Designing a nanobody against a response regulator receiver protein

The site on this response regulator receiver protein from Desulfuromonadia sets oily side chains beside acidic and basic ones. A binder must cover the oily surface without stranding a charge away from water or a partner. Every structure and outcome here is predicted by a structural model, and none is experimentally verified.

Target: MMEMSISTPRSEGTTFAIYLPSVGEKSIAQSTYKETMVTGKQKNGYILVMDDEAFIRDLSIEMLGFLGYRVKTCIDGKEAVDLYKAAKVEGNPFSSVIMDLTIPGGMGGKEAAQLILAFDPAARLIVSSGYSADPAMDDYESHGFCAAVVKPYKVEELAKVL

Starting nanobody: QVQLVESGGGSVQAGGSLRLSCVASGDTDSIDYMGWFRQAPGKEREGVAALMTDSDFTYYADSVKGRFTVSLDNAKNTVYLQMNSLKPEDTALYYCAAIRTRGSGGGGRKMKYYWGQGTQVTVSA

The two are predicted to dock like this:
Amino acid sequence: MMEMSISTPRSEGTTFAIYLPSVGEKSIAQSTYKETMVTGKQKNGYILVMDDEAFIRDLSIEMLGFLGYRVKTCIDGKEAVDLYKAAKVEGNPFSSVIMDLTIPGGMGGKEAAQLILAFDPAARLIVSSGYSADPAMDDYESHGFCAAVVKPYKVEELAKVL
Amino acid sequence: QVQLVESGGGSVQAGGSLRLSCVASGDTDSIDYMGWFRQAPGKEREGVAALMTDSDFTYYADSVKGRFTVSLDNAKNTVYLQMNSLKPEDTALYYCAAIRTRGSGGGGRKMKYYWGQGTQVTVSA
Repeated sequence: MMEMSISTPRSEGTTFAIYLPSVGEKSIAQSTYKETMVTGKQKNGYILVMDDEAFIRDLSIEMLGFLGYRVKTCIDGKEAVDLYKAAKVEGNPFSSVIMDLTIPGGMGGKEAAQLILAFDPAARLIVSSGYSADPAMDDYESHGFCAAVVKPYKVEELAKVL
Repeated sequence: QVQLVESGGGSVQAGGSLRLSCVASGDTDSIDYMGWFRQAPGKEREGVAALMTDSDFTYYADSVKGRFTVSLDNAKNTVYLQMNSLKPEDTALYYCAAIRTRGSGGGGRKMKYYWGQGTQVTVSA
């Protein structure tokens, strides 16, 4: 697993370093930012992210890790369903799942959501898309999602839905 | 259309530094992320560093964290990669990338990548 972290650069004054607000505390973005994820310890829960784009998965690990979450990623809906079920059975359930709406050549977020909810009606499922005008993003509840987020992700928007 | 032109590659001994530049032109207002990817001989292309164009959020691969810095000059539509403490394993063809996620439209496409032609970085032991 590639471990990605905003915690770096430790080079002082290098300095086009991130100025991203954390949830509710803009002033601590990059001037005071520190890694909150070192060895997989998490304060806020365990998130599954399904997206077929490697860059988006890597970015999600970084942003959610900054927010204090442990993150697992996968590439399509079939893998998401399998991982969700396994984690639940093993006693280490995901607190939320972020699922890309469309996966070319594979199971997308709508079908995956139905399968997860059939297994666990209490699952918290969040739909993601780069297309804000997609009807499923406006009517996400009819597909079993409890929230929606539009790419490109921003740390504060992810925090609001989690 | 977005066009990307990289510069700043070259040869350097281990421990040295290089600064890559990438000038973006064309329809740049629609770009959500810019960054750097690299491909070493016999390996798949991998992400190195990236940033969001409308915020200060940046991403770094673990292998370059603490040594490389990505930055953006919006006035010049130019993204930079400052590479310090270079190692032989950093040897690769470095590509600038611009990524649009918004307005990707129907037909199943979610993201559009624009790539430069690449600039070679060679780090000798």

Numbering runs sequentially along each chain, not by an antibody scheme. Replacements are always in the binder, whose variable loops are CDR1, CDR2 and CDR3. Each trial starts from, and is compared with, the best design so far.

1. Problem: In CDR1, Tyr33 rests against target Phe55, Leu59 and Pro152 and hydrogen-bonds to the backbone of target Tyr153. What does p.Tyr33Glu do? Solution: Predicted affinity falls, and the starting design stays. The variant has no reliable pose, but a charged carboxylate probably suits this oily patch less well than a ring.

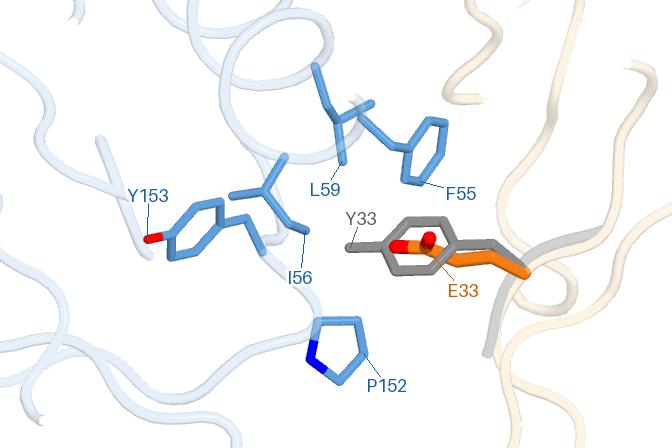
p.Tyr33Glu overlaid on the earlier pose, with the old side chain gray, the new one orange, and target residues including Phe55, Leu59 and Pro152 blue. The close-ups each come from a single predicted structure, whose polar contacts are dashed; the text goes by what most predictions agree on, which may be fewer bonds.

2. Problem: Ile99 in CDR3 lies against target Phe55. How does p.Ile99Phe fare? Solution: It is dropped, as predicted affinity falls. The model cannot place the binder with confidence. Both side chains are hydrophobic, so the ring's size or shape may be the obstacle.

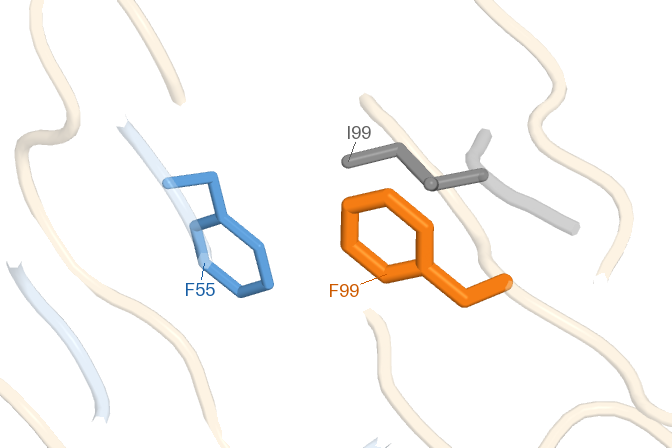
p.Ile99Phe beside target Phe55.

3. Problem: Tyr33 has the contacts described above, while in CDR2 Asp54 forms a salt bridge with target Lys154 and Tyr59 touches target Asp58. What follows from p.Tyr33Phe/p.Asp54Ser/p.Tyr59Arg? Solution: Predicted affinity falls, so the set is discarded. No dependable pose emerges. A hydroxyl, a negative charge and a ring disappear together, and their effects cannot be separated.

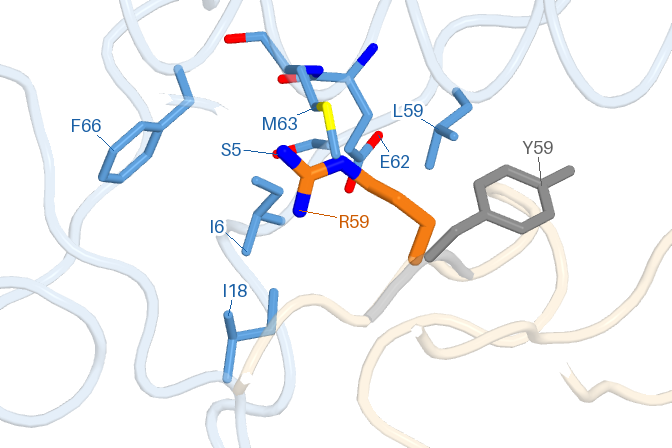
p.Tyr59Arg overlaid on the earlier pose, near target Leu59, Glu62 and Met63.

4. Problem: Ser55 and Asp56 in CDR2 make no lasting target contact, whereas Lys110 in CDR3 forms salt bridges with target Asp52 and Asp100. What is the effect of p.Ser55Asn/p.Asp56Arg/p.Lys110Leu? Solution: The starting design stays, because predicted affinity falls. The pose is uncertain. Leucine cannot pair with the acids, a plausible cost, though the other replacements may contribute.

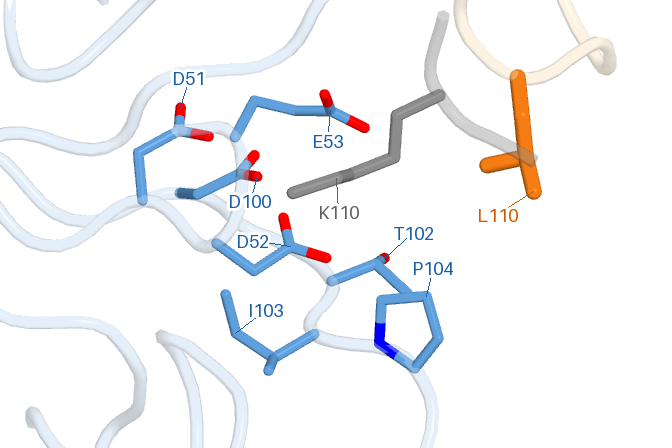
p.Lys110Leu overlaid on the earlier pose, near target Asp52 and Asp100.

5. Problem: Phe57 in CDR2 nestles against target Leu59, Glu62, Met63 and Val155. How does p.Phe57Lys compare? Solution: Predicted affinity falls, and Phe57 is retained. No clear pose is found. Lysine could in principle pair with the glutamate, but this mostly nonpolar surface probably prefers a ring.

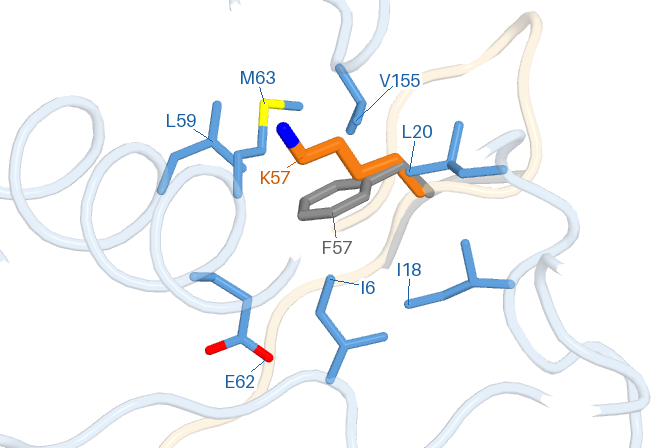
p.Phe57Lys overlaid on the earlier pose, near target Leu59, Glu62, Met63 and Val155.

6. Problem: Thr101 in CDR3 sits against target Lys151. What happens with p.Thr101Ser? Solution: Predicted affinity rises sharply, making this the best design so far. Ser101 only grazes target Gly130, Val150, Lys151 and Pro152, and the binder shifts. Its Asp32 gains a salt bridge to target Lys154, its Tyr59 reaches target Phe55 and Leu59, and its Tyr33 leaves Phe55. Removing a methyl group seems to let the wider interface settle.

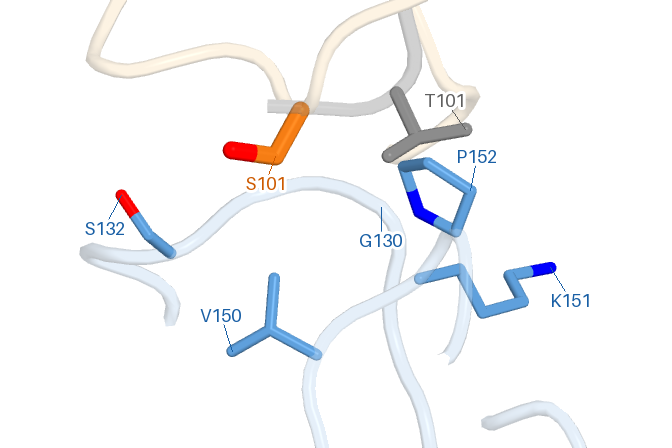
p.Thr101Ser near target Gly130, Val150, Lys151 and Pro152.

7. Problem: In CDR3, Ile99 touches target Phe55, Gly105 has no stable partner, and Met111 lies on target Ile56, Lys151 and Pro152. What does p.Ile99Pro/p.Gly105Tyr/p.Met111Thr do? Solution: Predicted affinity falls steeply, and none is kept. The binder's position is unresolved. Altered loop shape or lost hydrophobic contact could be responsible, but no replacement is isolated.

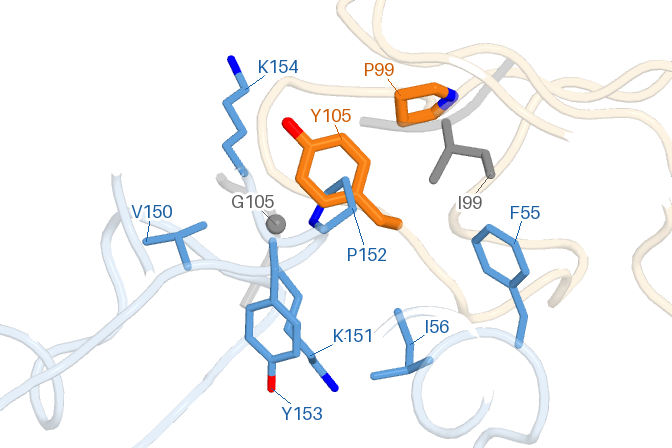
p.Gly105Tyr and p.Ile99Pro overlaid on the earlier pose, near target Phe55, Ile56 and Pro152.

8. Problem: Ser101 in CDR3 brushes target Gly130, Val150, Lys151 and Pro152. How does p.Ser101Tyr fare? Solution: Serine stays, since predicted affinity falls sharply. Tyr101 presses on target Ile56, Lys151 and Pro152, and the pose moves. Binder Tyr33 regains target Phe55 and binder Met111 reaches target Glu53. However, the salt bridge from Asp32 to target Lys154, the hydrogen bond from Tyr33 to target Tyr153 and the contact of framework Phe37 with target Phe55 all vanish. With serine ahead of both threonine and tyrosine, bulk here appears to displace useful contacts elsewhere.

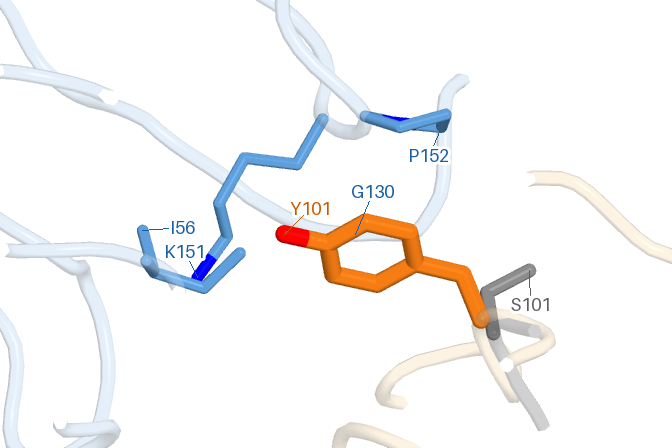
p.Ser101Tyr near target Ile56, Lys151 and Pro152, with the old binder overlaid on the new pose.

9. Problem: Asp32 in CDR1 touches target Pro152 and Lys154, forming a salt bridge with the latter. What follows from p.Asp32Phe? Solution: A large fall in predicted affinity rules it out. There is no trustworthy pose to inspect, but phenylalanine cannot supply the charge pairing and may crowd the site.

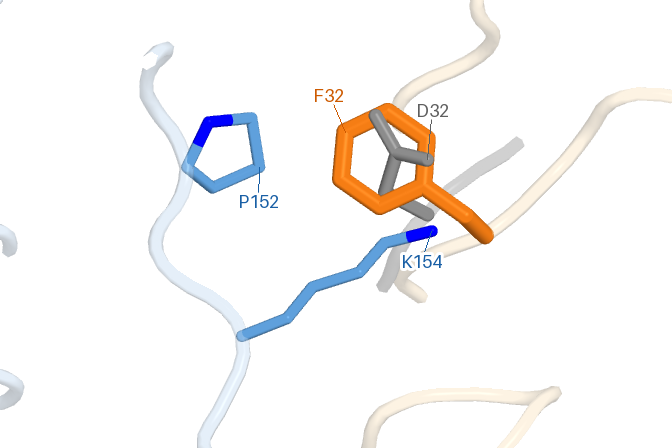
p.Asp32Phe overlaid on the earlier pose, near target Pro152 and Lys154.

10. Problem: In CDR2, Asp56 has no regular partner and Tyr59 covers target Phe55, Asp58, Leu59 and Glu62. In CDR3, Tyr113 lies against target Glu53 and hydrogen-bonds to it. What does p.Asp56Glu/p.Tyr59Asn/p.Tyr113Ser do? Solution: Predicted affinity falls a long way, and the set is discarded. The pose is doubtful. Shrinking both rings probably sacrifices packing, though the cost cannot be apportioned.

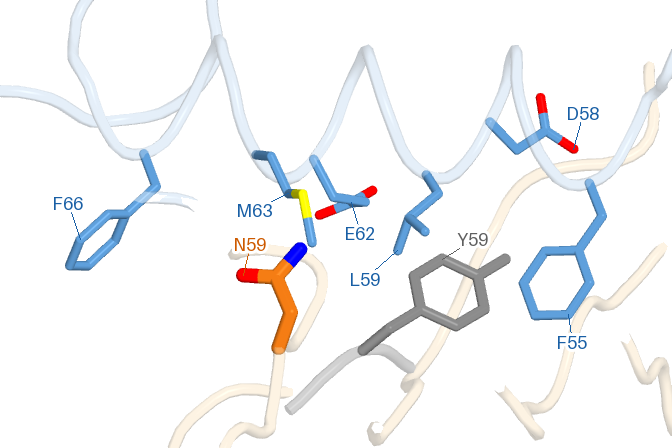
p.Tyr59Asn near target Phe55, Asp58, Leu59 and Glu62.

11. Problem: Arg102 in CDR3 makes backbone-to-backbone hydrogen bonds with target Gly130 and Ser132 and leans on target Tyr131. How does p.Arg102Gly compare? Solution: Predicted affinity is essentially unchanged, and the best design so far stands. Gly102 keeps only the bond to Gly130. The arginine side chain seems dispensable, perhaps because the main chain does the important work.

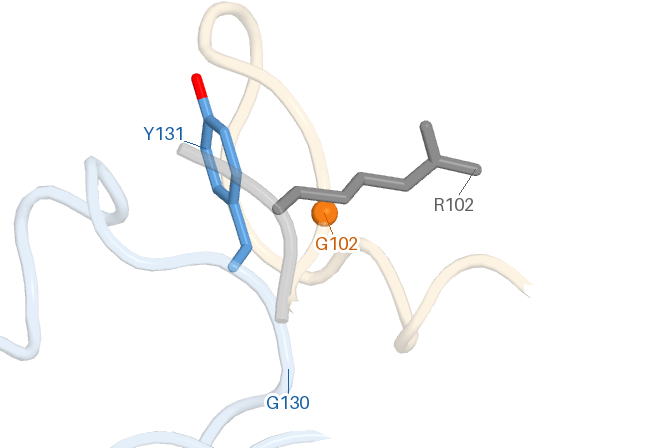
p.Arg102Gly beside target Gly130 and Tyr131.

12. Problem: Tyr33 in CDR1 touches target Leu59 and Pro152 and hydrogen-bonds to the backbone of target Tyr153. Ser55 in CDR2 lacks a persistent contact, and Arg100 in CDR3 skims target Pro152. What happens with p.Tyr33Phe/p.Ser55Ile/p.Arg100Tyr? Solution: Predicted affinity falls sharply, and nothing carries forward. The model settles on no pose. As in trial 3, the Tyr33 hydroxyl is lost, a possible cause that is never tested alone.

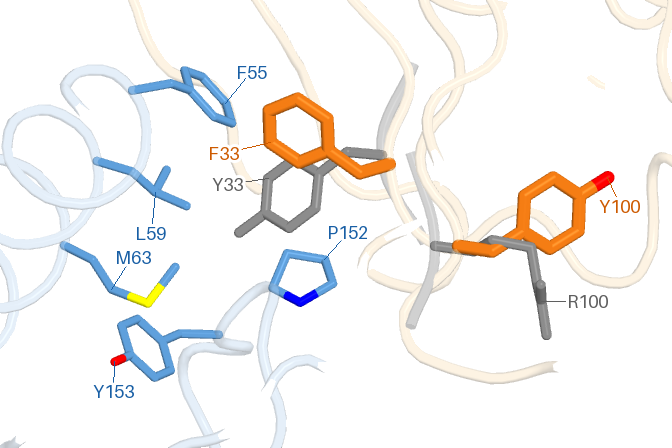
p.Tyr33Phe and p.Arg100Tyr overlaid on the earlier pose, near target Leu59, Pro152 and Tyr153.

13. Problem: Asp54 in CDR2 forms a salt bridge with target Lys154. In CDR3, Gly108 has no lasting contact and Met111 rests on target Ile56, Lys151 and Pro152. What does p.Asp54Arg/p.Gly108Ser/p.Met111Pro do? Solution: Predicted affinity rises, and all three enter the best design so far. Arg54 has no steady partner, Ser108 grazes target Tyr131, and Pro111 retains target Lys151 and Pro152. Binder Tyr113 gains contact with target Phe55. A stiffer CDR3 may outweigh the lost salt bridge, but no single replacement can be credited.

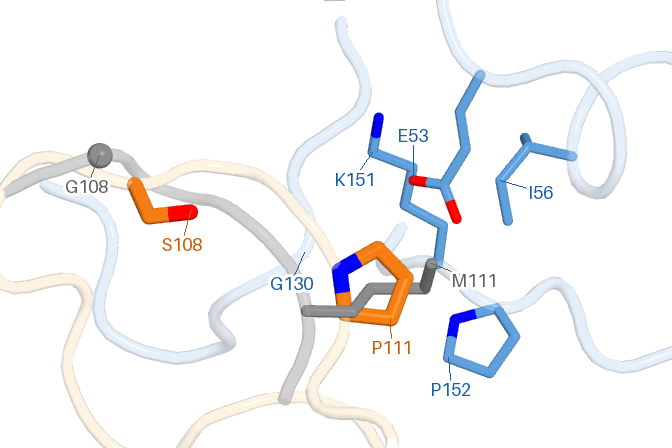
p.Met111Pro and p.Gly108Ser near target Ile56, Gly130, Lys151 and Pro152.

14. Problem: Arg109 in CDR3 touches target Leu101, hydrogen-bonds to target Thr102, bonds backbone to backbone with target Gly130 and forms a salt bridge with target Asp134. How does p.Arg109His fare? Solution: Arginine stays, as predicted affinity falls steeply. His109 keeps the other contacts and also rests on Thr102, but the salt bridge is gone. The pose shifts, parting binder Arg102 from target Tyr131 and binder Tyr113 from target Phe55. Shorter and mostly neutral, histidine probably cannot anchor the loop to Asp134.

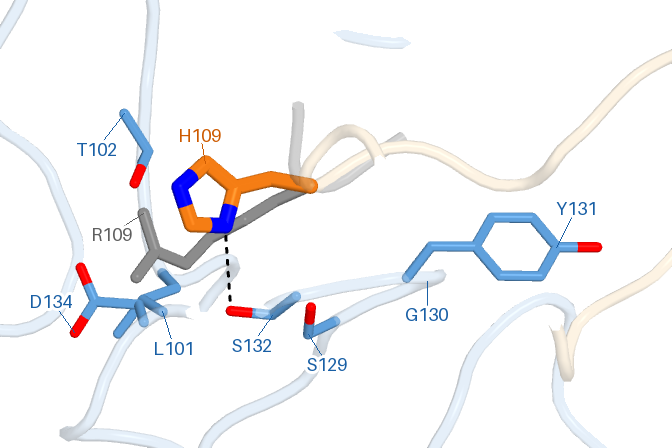
p.Arg109His near target Leu101, Thr102, Gly130 and Asp134.

15. Problem: Arg102 in CDR3 still bonds through its backbone to target Gly130 and Ser132 and leans on target Tyr131. What follows from p.Arg102Pro? Solution: Predicted affinity falls sharply, and the replacement is dropped. No convincing pose remains. Since glycine is tolerated, the likely cause is proline's missing amide hydrogen or its constrained backbone.

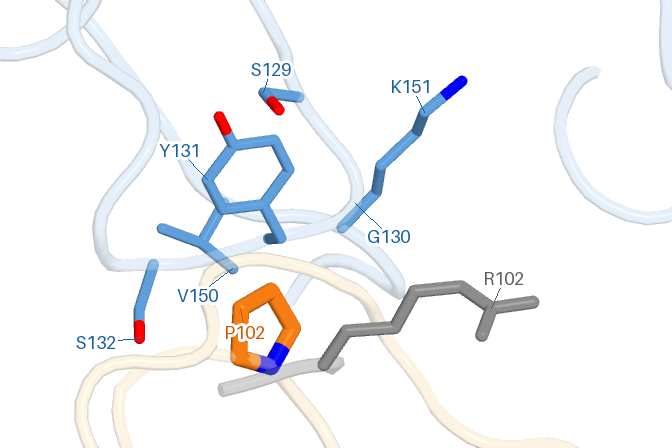
p.Arg102Pro overlaid on the earlier pose, near target Gly130, Tyr131 and Ser132.

The best design overall comes from trial 13 and carries p.Asp54Arg/p.Thr101Ser/p.Gly108Ser/p.Met111Pro. Its interface is modelled with confidence, and its predicted affinity is far above that of the start.

Final nanobody: QVQLVESGGGSVQAGGSLRLSCVASGDTDSIDYMGWFRQAPGKEREGVAALMTRSDFTYYADSVKGRFTVSLDNAKNTVYLQMNSLKPEDTALYYCAAIRSRGSGGGSRKPKYYWGQGTQVTVSA

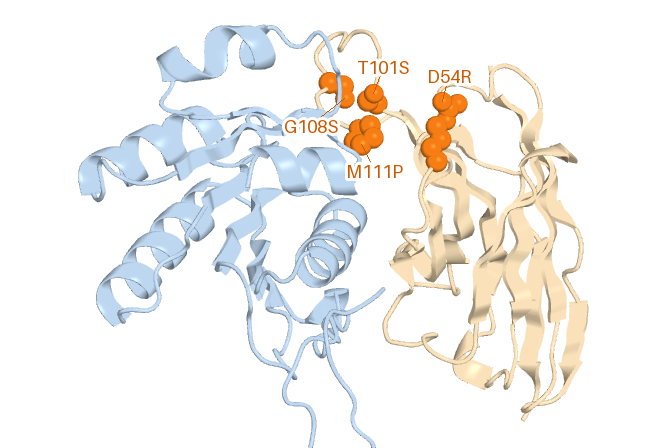
The final complex, with the target pale blue, the binder pale orange and the side chains that differ from the start as orange spheres.

The predictions favor covering the target's oily patch around Phe55, Leu59, Met63 and Pro152 with rings at binder positions 33 and 57 and isoleucine at 99. They also favor a small side chain at binder 101, an acid at 32 for target Lys154, and arginine at 109 for target Asp134. At binder 102, a backbone able to bond with target Gly130 seems to matter more than the side chain. Support is less direct for binder Tyr59, Tyr113, Lys110 (paired with target Asp52) and Pro111, whose positions change only in combinations. The predictions argue against glutamate at binder 33, lysine at 57, phenylalanine at 32 or 99, bulk at 101, proline at 102 and histidine at 109.